# Swapping side chains on a nanobody against a DUF3343 protein

A lone glutamate is the only acidic residue in this site on the DUF3343 domain-containing protein from Dethiosulfovibrio. Around it, on a mostly helical surface, lie arginines, small polar residues and aliphatic side chains. Our binder is a 120-residue nanobody. Every structure and binding outcome here is a computational estimate, and none has been measured.

Target: MSEKAYALFQTQSDAQRLHRVLREREISHDVSPTPRDLSRSCGMALRFSITEVTAVSRIAESIKVPIEIAKSPDPPRLGKSSSINVPV

Starting nanobody: QVQLQESGGGLVQPGGSLRLSCAASGSISGVLQMGWYRQTPGNQRELVATIYDNGITKYADSLKGRFTISRENAENTVYLQMNSLKPEDTAIYYCKYRGFEPGDPIPSYWGQGTQVTVSS

The predicted pose of the binder on its target:
């Protein structure tokens, strides 16, 4: 069971820039709508395992994309598995 | 470049213990993950145990709590304590390092492997 974290962005352009670099570097993540509790940011977020927070943060810093990291609670995955793969 | 130095392998009787160590040196600006994989002839390397920079550990399900990974941050060294060894644990054990180097994204390095043999 792994906890998830989100990278939150000021703009969709920034989110798309980091997403592209993470894909190029094969850092496992999903594109996700920004969770409703975090609605102060742009609507596009990146979601990844808590074990990747340092890697994502260091890459964002190196390409000068400002991000905020938010941790998500580790909820059970009941009955919603079909929608998990869509944002990827 | 990062160099990995593995030690602690060898021949041991069933039920015995070994402690593997792997020290990373060289051009290191951050360690993200270190761990151990093992390989038998004709098979792919399989995860044994890994530890991340935030302290989270993961183990292969088949180990049943017999192995413990730990890390010594000041020396970029990871250990694998292997207890209650069985003949099926016989393999080459490889250290894996994943980190952040100056100028490089997130490279991975493998050690050269250390043989563990569990036999009467």
């Amino acid at each position: 069971m792994s906890e998830k974290a989100y990278a939150l962005f000021q703009t969709q352009s920034d989110a798309q820039r980091l997403h592209r670099v993470l894909r190029e570097r094969e850092i496992s993540h999903d594109v996700s709508p920004t969770p409703r509790d975090l609605s102060r940011s742009c609507g596009m977020a990146l979601r990844f395992s808590i074990t990747e927070v340092t890697a994502v943060s260091r890459i964002a810093e190196s390409i000068k994309v400002p991000i905020e990291i938010a941790k998500s609670p580790d909820p059970p995955r009941l009955g919603k598995s079909s929608s998990i793969n869509v944002p990827v | 470049q990062v160099q990995l130095q593995e030690s602690g392998g060898g021949l041991v009787q069933p039920g015995g213990s070994l402690r593997l160590s792997c020290a990373a040196s060289g051009s290191i600006s951050g360690v993200l993950q270190m761990g151990w994989y093992r390989q038998t002839p004709g098979n792919q390397r399989e995860l044994v145990a890994t530890i991340y920079d935030n302290g989270i550990t993961k183990y292969a399900d088949s180990l049943k709590g017999r192995f413990t990974i730990s890390r010594e941050n000041a020396e970029n060294t990871v250990y694998l304590q292997m207890n209650s060894l069985k003949p099926e644990d016989t393999a080459i054990y490889y250290c894996k390092y994943r980190g952040f180097e100056p100028g490089d994204p997130i490279p991975s390095y493998w050690g050269q492997g250390t043989q563990v043999t569990v036999s009467s």

Numbering runs sequentially along each chain, without an antibody numbering scheme. Every swap is in the nanobody, and each variant is compared with the current lead, the best design so far.

At the start, CDR1's Leu32 rests on target Thr54 and Ala55, while CDR2 meets target Ile50, Thr51 and Thr54. In CDR3, Arg98 forms a salt bridge with that glutamate, target Glu52, and other residues reach target Arg25, Ile27, Ala55 and Arg58.

## Gln33→Asn and Pro105→Phe

What happens if we shorten an amide in CDR1 and replace a CDR3 proline with an aromatic ring?

Prediction: The variant scores above the starting design and becomes the current lead.

Neither new side chain makes a steady contact, and Pro105's packing on target Arg25 goes, as does Ile106's on target Ile27. However, Phe100 gains target Ala55, and Asp104 hydrogen-bonds to target Ser62 and, through its backbone, Arg25. Removing the proline may let CDR3 settle differently, though neither swap is tested alone.

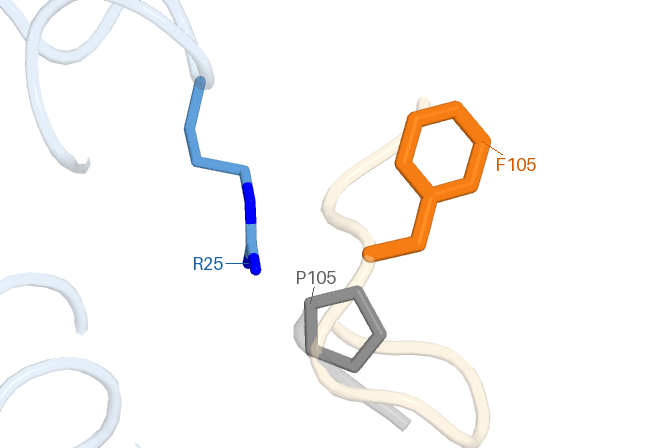
Pro105→Phe beside target Arg25, with the old side chain gray, the new one orange and target residues blue. Dashes in these pictures mark polar contacts in a single prediction; the text counts only contacts that most of the models share.

## Phe100→Leu and Asp104→Gly

How does CDR3 fare with smaller residues at these positions?

Prediction: It scores about level with the current lead, which stays.

Leu100 keeps target Arg58 but loses Ala55. Gly104 retains the backbone bond to target Arg25 and gives up the bond to Ser62. Meanwhile, Gly103's backbone bonds to those same target residues and Phe105 settles against Arg25, so the gains may offset the losses.

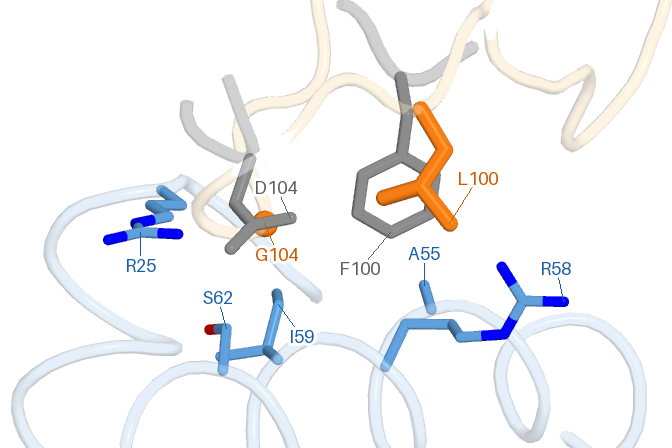
Phe100→Leu and Asp104→Gly with target Arg25, Ala55, Arg58, Ile59 and Ser62.

## Asn54→Gln and Gly103→Pro

Suppose we lengthen a CDR2 amide and stiffen CDR3?

Prediction: The pair is predicted to improve binding, and both swaps carry forward.

Asn54 only grazes the target, whereas Gln54 hydrogen-bonds to the backbone of target Ile50. Pro103 trades glycine's faint touch on target Arg25 for a backbone bond to Ser62. The nanobody shifts, bringing Gly30 and Leu32 to target Arg58 and Asp104 to Val21. Ile56 leaves target Thr51, Phe100 leaves Ala55, and Asp104 releases Ser62. Either longer reach or a firmer loop could help.

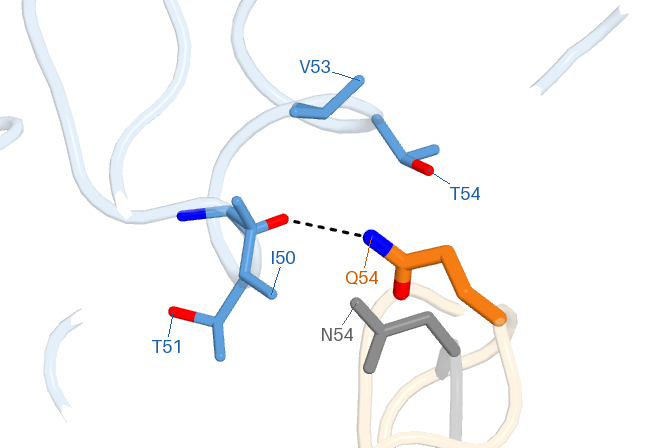
Asn54→Gln near target Ile50, Thr51, Val53 and Thr54.

## Asp53→Glu and Pro103→Gly

What follows from a longer acid in CDR2, with glycine back in CDR3?

Prediction: This variant scores below the current lead and is set aside.

Glu53 keeps the hydrogen bond to target Thr54 but lacks aspartate's packing there and its salt bridge with target Arg58. Gly103 loses the bond to target Ser62. Gly30 and Leu32 also leave Arg58, while Ile56 moves from target Ile50 to Thr51. The cost could come from either swap.

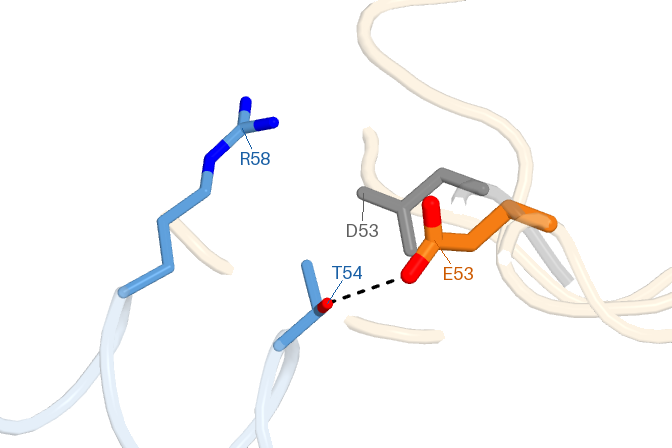
Asp53→Glu beside target Thr54 and Arg58.

## Asp104→Val

What does exchanging a CDR3 acid for a branched hydrocarbon do?

Prediction: Valine is predicted to improve binding, giving us a new lead.

Asp104 lies against target Val21, Arg25 and Ile59, with a salt bridge and a backbone bond to Arg25. Val104 keeps only the packing on Val21 and Arg25. Why might fewer contacts be better? Burying a carboxylate among nonpolar groups costs hydration, perhaps more than the salt bridge repays. Valine can lie along arginine's hydrocarbon stem without that penalty.

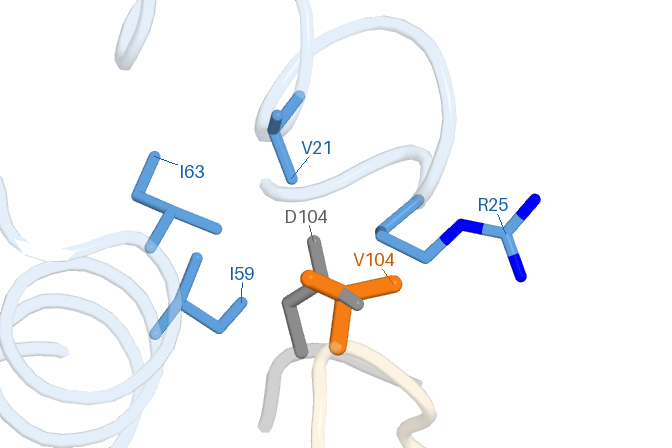
Asp104→Val among target Val21, Arg25, Ile59 and Ile63.

## Ser29→Trp and Leu32→Ala

What if CDR1 gains bulk at one position and sheds it at another?

Prediction: The variant scores far below the current lead, and we discard it.

In the lead, Ser29 merely brushes target Arg58, while Leu32 covers target Thr54 and Ala55. The variant has no reliable placement, so we cannot read its contacts. Tryptophan might crowd the interface, or alanine might leave a gap.

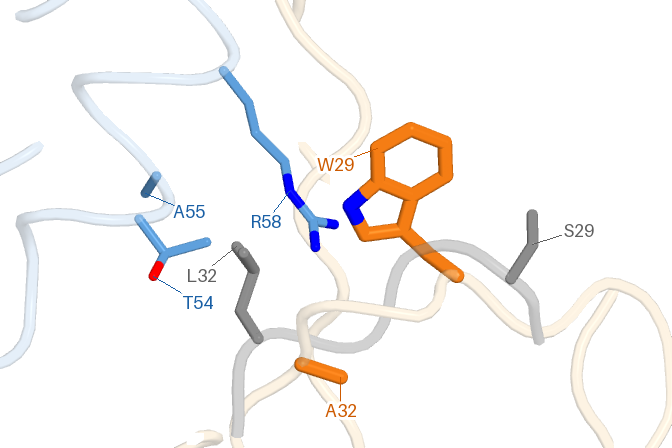
Ser29→Trp and Leu32→Ala, laid onto the earlier design's pose, with target Thr54, Ala55 and Arg58.

## Pro103→Val

How does valine compare with the similarly sized proline in CDR3?

Prediction: It is predicted to impair binding severely, so proline stays.

The backbone bond to target Ser62 disappears, and Val103 finds no lasting partner. Because this swap comes alone, we can assign the loss to position 103. Proline's ring probably holds the backbone in a shape that presents its carbonyl to the serine.

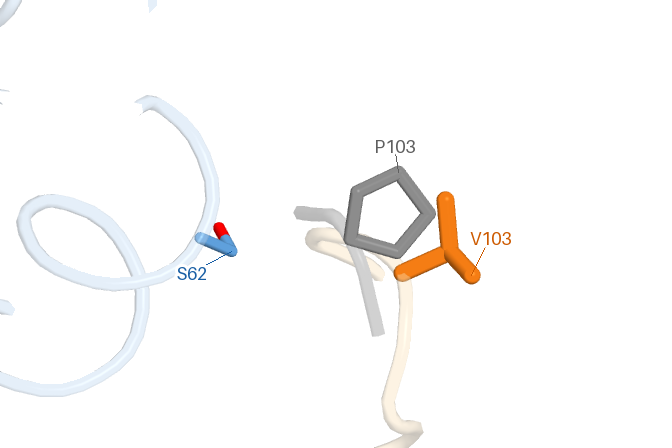
Pro103→Val beside target Ser62.

## Pro103→Gly and Val104→Gly

And with neighboring glycines in this part of CDR3?

Prediction: The design scores below the current lead, which we keep.

Each glycine makes a backbone bond to target Arg25, but the bond to Ser62 and valine's packing on Val21 and Arg25 vanish. Phe100 also loses target Ile59, and Ile106 loses Ile27. New hydrogen bonds apparently cannot make up for a looser loop with less nonpolar contact.

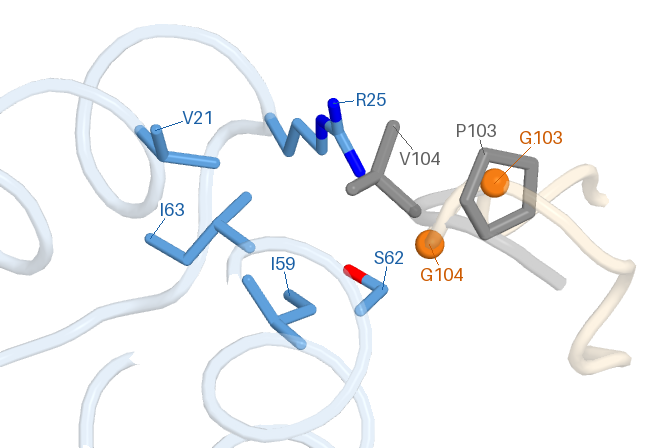
Pro103→Gly and Val104→Gly with target Val21, Arg25, Ile59, Ser62 and Ile63.

## Pro103→Val and Phe105→Tyr

What if valine at 103 comes with a hydroxyl on the nearby CDR3 ring?

Prediction: A large loss of binding is predicted, and neither swap is kept.

The lead's Pro103 bonds to target Ser62, and its Phe105 lies on target Arg25. Here the binding pose is too uncertain to interpret. Val103 is already costly alone, so we learn little about tyrosine.

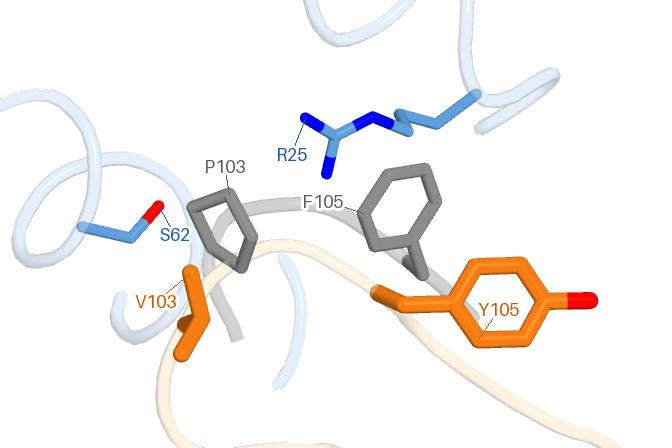
Pro103→Val and Phe105→Tyr near target Arg25 and Ser62.

## Val31→Phe and Gly99→Lys

What do a ring in CDR1 and a positive charge in CDR3 bring?

Prediction: Together they score above the current lead and replace it.

Val31 scarcely reaches target Arg58, and Gly99 has no steady partner. Neither Phe31 nor Lys99 holds a target contact, so the contacts do not explain the gain. An effect on loop shape is possible.

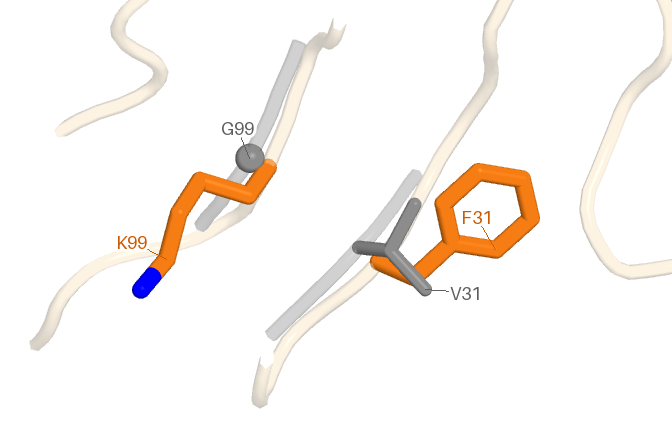
Val31→Phe and Gly99→Lys, with no target residue close enough to be drawn.

## Leu32→Ser and Tyr52→Pro

How do serine in CDR1 and proline in CDR2 work together?

Prediction: They score far below the current lead and are dropped.

The swaps remove the leucine on target Thr54 and Ala55 and the ring on target Thr51, and no dependable pose emerges. Lost packing is a plausible cause, and proline may also distort CDR2.

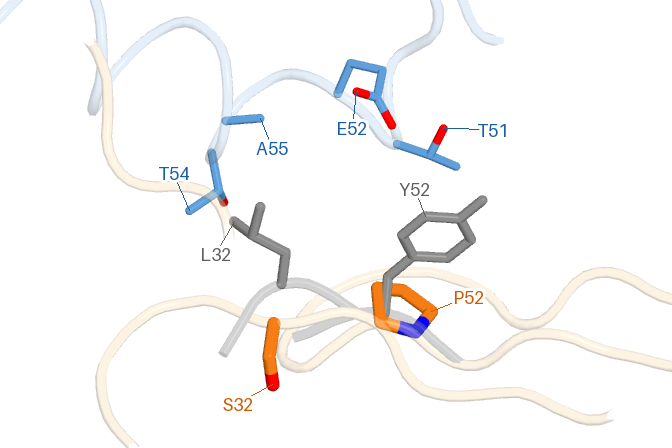
Leu32→Ser and Tyr52→Pro, laid onto the earlier design's pose, with target Thr51, Glu52, Thr54 and Ala55.

## Tyr52→Phe

What changes when this CDR2 ring loses only its hydroxyl?

Prediction: The variant scores about the same, and the lead keeps tyrosine.

Phe52 still sits on target Thr51 and also reaches target Val88. The hydroxyl seems dispensable, and the added contact brings no clear benefit.

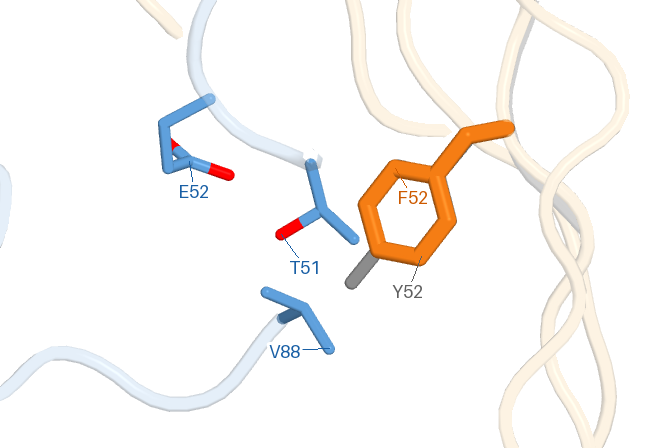
Tyr52→Phe with target Thr51, Glu52 and Val88.

## Phe100→Leu and Phe105→Pro

Suppose both CDR3 phenylalanines give way to aliphatic residues?

Prediction: This is predicted to impair binding sharply, and the lead stands.

Leu100 still meets target Arg58 and Ile59, and Pro105 still meets Arg25. But the pose moves, separating Pro103 from target Ser62 and Val104 from Val21 and Arg25. The swaps appear to keep their own partners while displacing their neighbors.

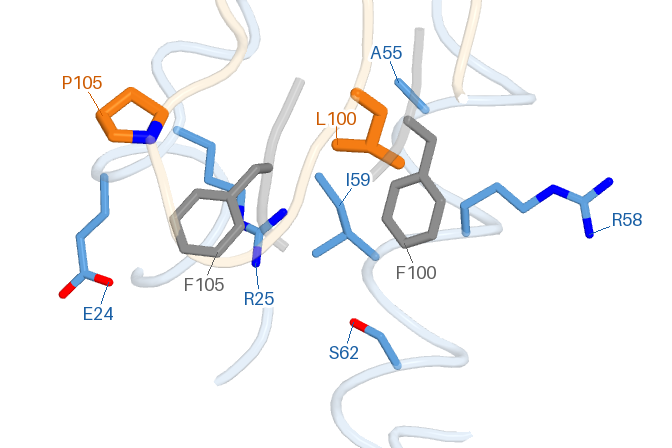
Phe100→Leu and Phe105→Pro with target Glu24, Arg25, Ala55, Arg58, Ile59 and Ser62.

## Tyr52→Asn and Phe105→Trp

What about a small amide in CDR2 and a larger ring in CDR3?

Prediction: The pair scores far below the current lead and goes no further.

Asn52 replaces ring packing on target Thr51 with a hydrogen bond to its backbone. Trp105 stays on target Arg25, and the nanobody repositions. The bond may be a poor substitute for the ring, or tryptophan may be too bulky.

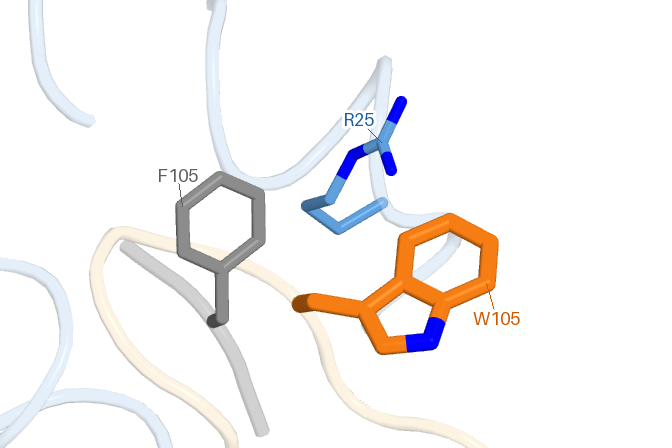
Phe105→Trp beside target Arg25.

## Phe100→Leu and Phe105→Trp

What happens when CDR3's bulk moves from position 100 to 105?

Prediction: Binding is predicted to suffer greatly, so both phenylalanines stay.

Leu100 holds target Arg58 but loses Ile59, while Trp105 retains target Arg25. That modest change hardly explains so large a drop. Tryptophan features in another poor variant, which raises suspicion without isolating it.

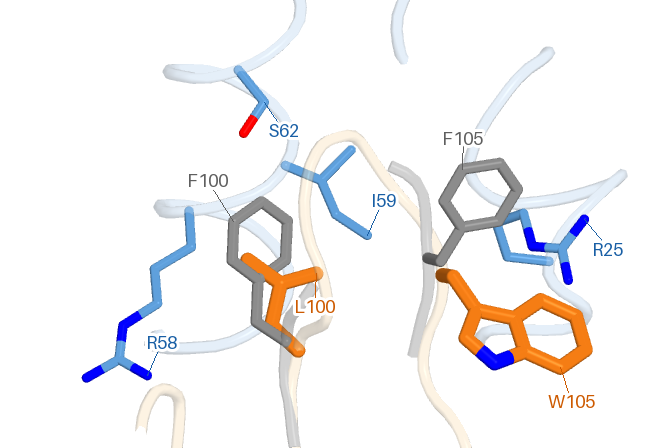
Phe100→Leu and Phe105→Trp with target Arg25, Arg58, Ile59 and Ser62.

## Leu32→Ser

What does this CDR1 swap do by itself?

Prediction: It scores far below the current lead, and leucine remains.

With the leucine gone from target Thr54 and Ala55, the nanobody has no convincing pose. A small polar side chain probably cannot cover their methyl groups. This swap alone could account for its earlier pairing with Pro52, and the Ala32 variant fits the same need for nonpolar bulk.

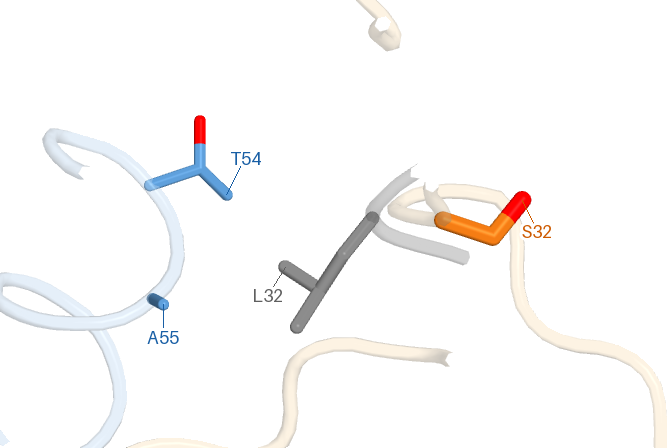
Leu32→Ser, laid onto the earlier design's pose, with target Thr54 and Ala55.

## Phe100→Leu and Ile106→Pro

How does leucine at 100 fare with a proline farther along CDR3?

Prediction: The combination is predicted to impair binding heavily and is not adopted.

Leu100 keeps target Arg58 and Ile59, while Pro106 retains target Ile27 but loses Ile59. As the pose shifts, Gln54 regains its bond to target Ile50, but Pro103 leaves Ser62 and Val104 leaves Val21. Proline may bend the loop unfavorably, though leucine could contribute.

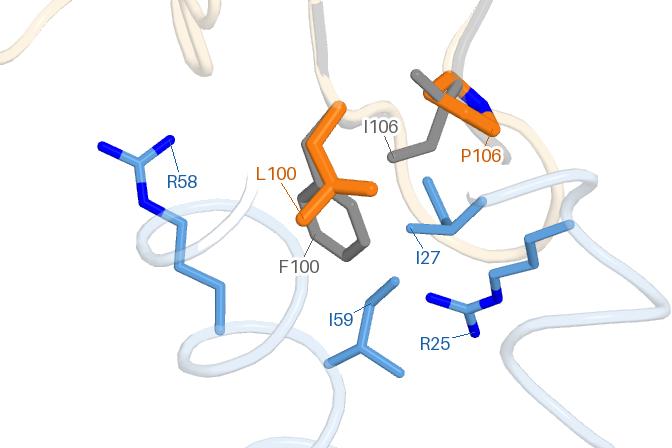
Phe100→Leu and Ile106→Pro, with the old binder laid onto the new pose, near target Arg25, Ile27, Arg58 and Ile59.

## What the target asks of a binder

The best design carries Val31→Phe, Gln33→Asn, Asn54→Gln, Gly99→Lys, Gly103→Pro, Asp104→Val and Pro105→Phe. It scores far above the start, and its interface is predicted with confidence.

Final nanobody: QVQLQESGGGLVQPGGSLRLSCAASGSISGFLNMGWYRQTPGNQRELVATIYDQGITKYADSLKGRFTISRENAENTVYLQMNSLKPEDTAIYYCKYRKFEPPVFIPSYWGQGTQVTVSS

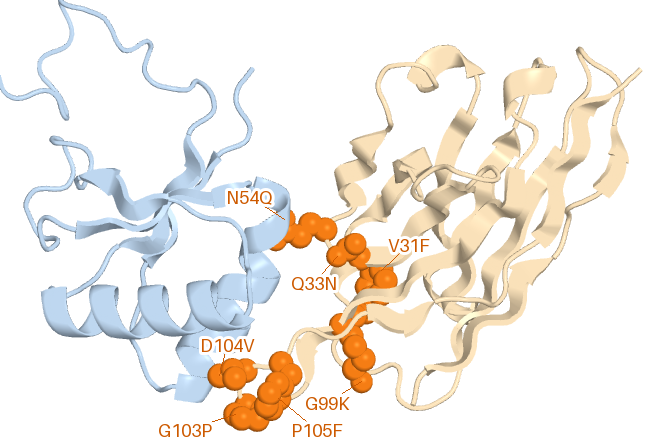
The final complex, with the target pale blue, the binder pale orange and side chains that differ from the start as orange spheres.

The predictions favor broad nonpolar coverage, even over the target's arginines. The clearest preferences are leucine at binder position 32 on target Thr54 and Ala55, proline at 103 with its backbone bonded to target Ser62, and valine over aspartate at 104 against target Val21 and Arg25.

Tyrosine or phenylalanine at binder position 52 suits target Thr51, which Ile56 also covers. With less direct evidence, the predictions favor keeping Phe100 on target Arg58 and Ile59, Phe105 on Arg25, and Ile106 on Ile27 and Ile59. Polar support comes from Asp53's hydrogen bond to target Thr54 and Arg98's salt bridge with Glu52, though Arg98 is never varied.

The predictions disfavor small residues at 32 and replacing Pro103. Tryptophan at 105, proline at 105 or 106, and leucine at 100 also call for caution, although each is tried only in combination and leucine appears in one neutral pair. On this surface, extra hydrogen bonds seem a poor trade for nonpolar packing and a well-shaped CDR3.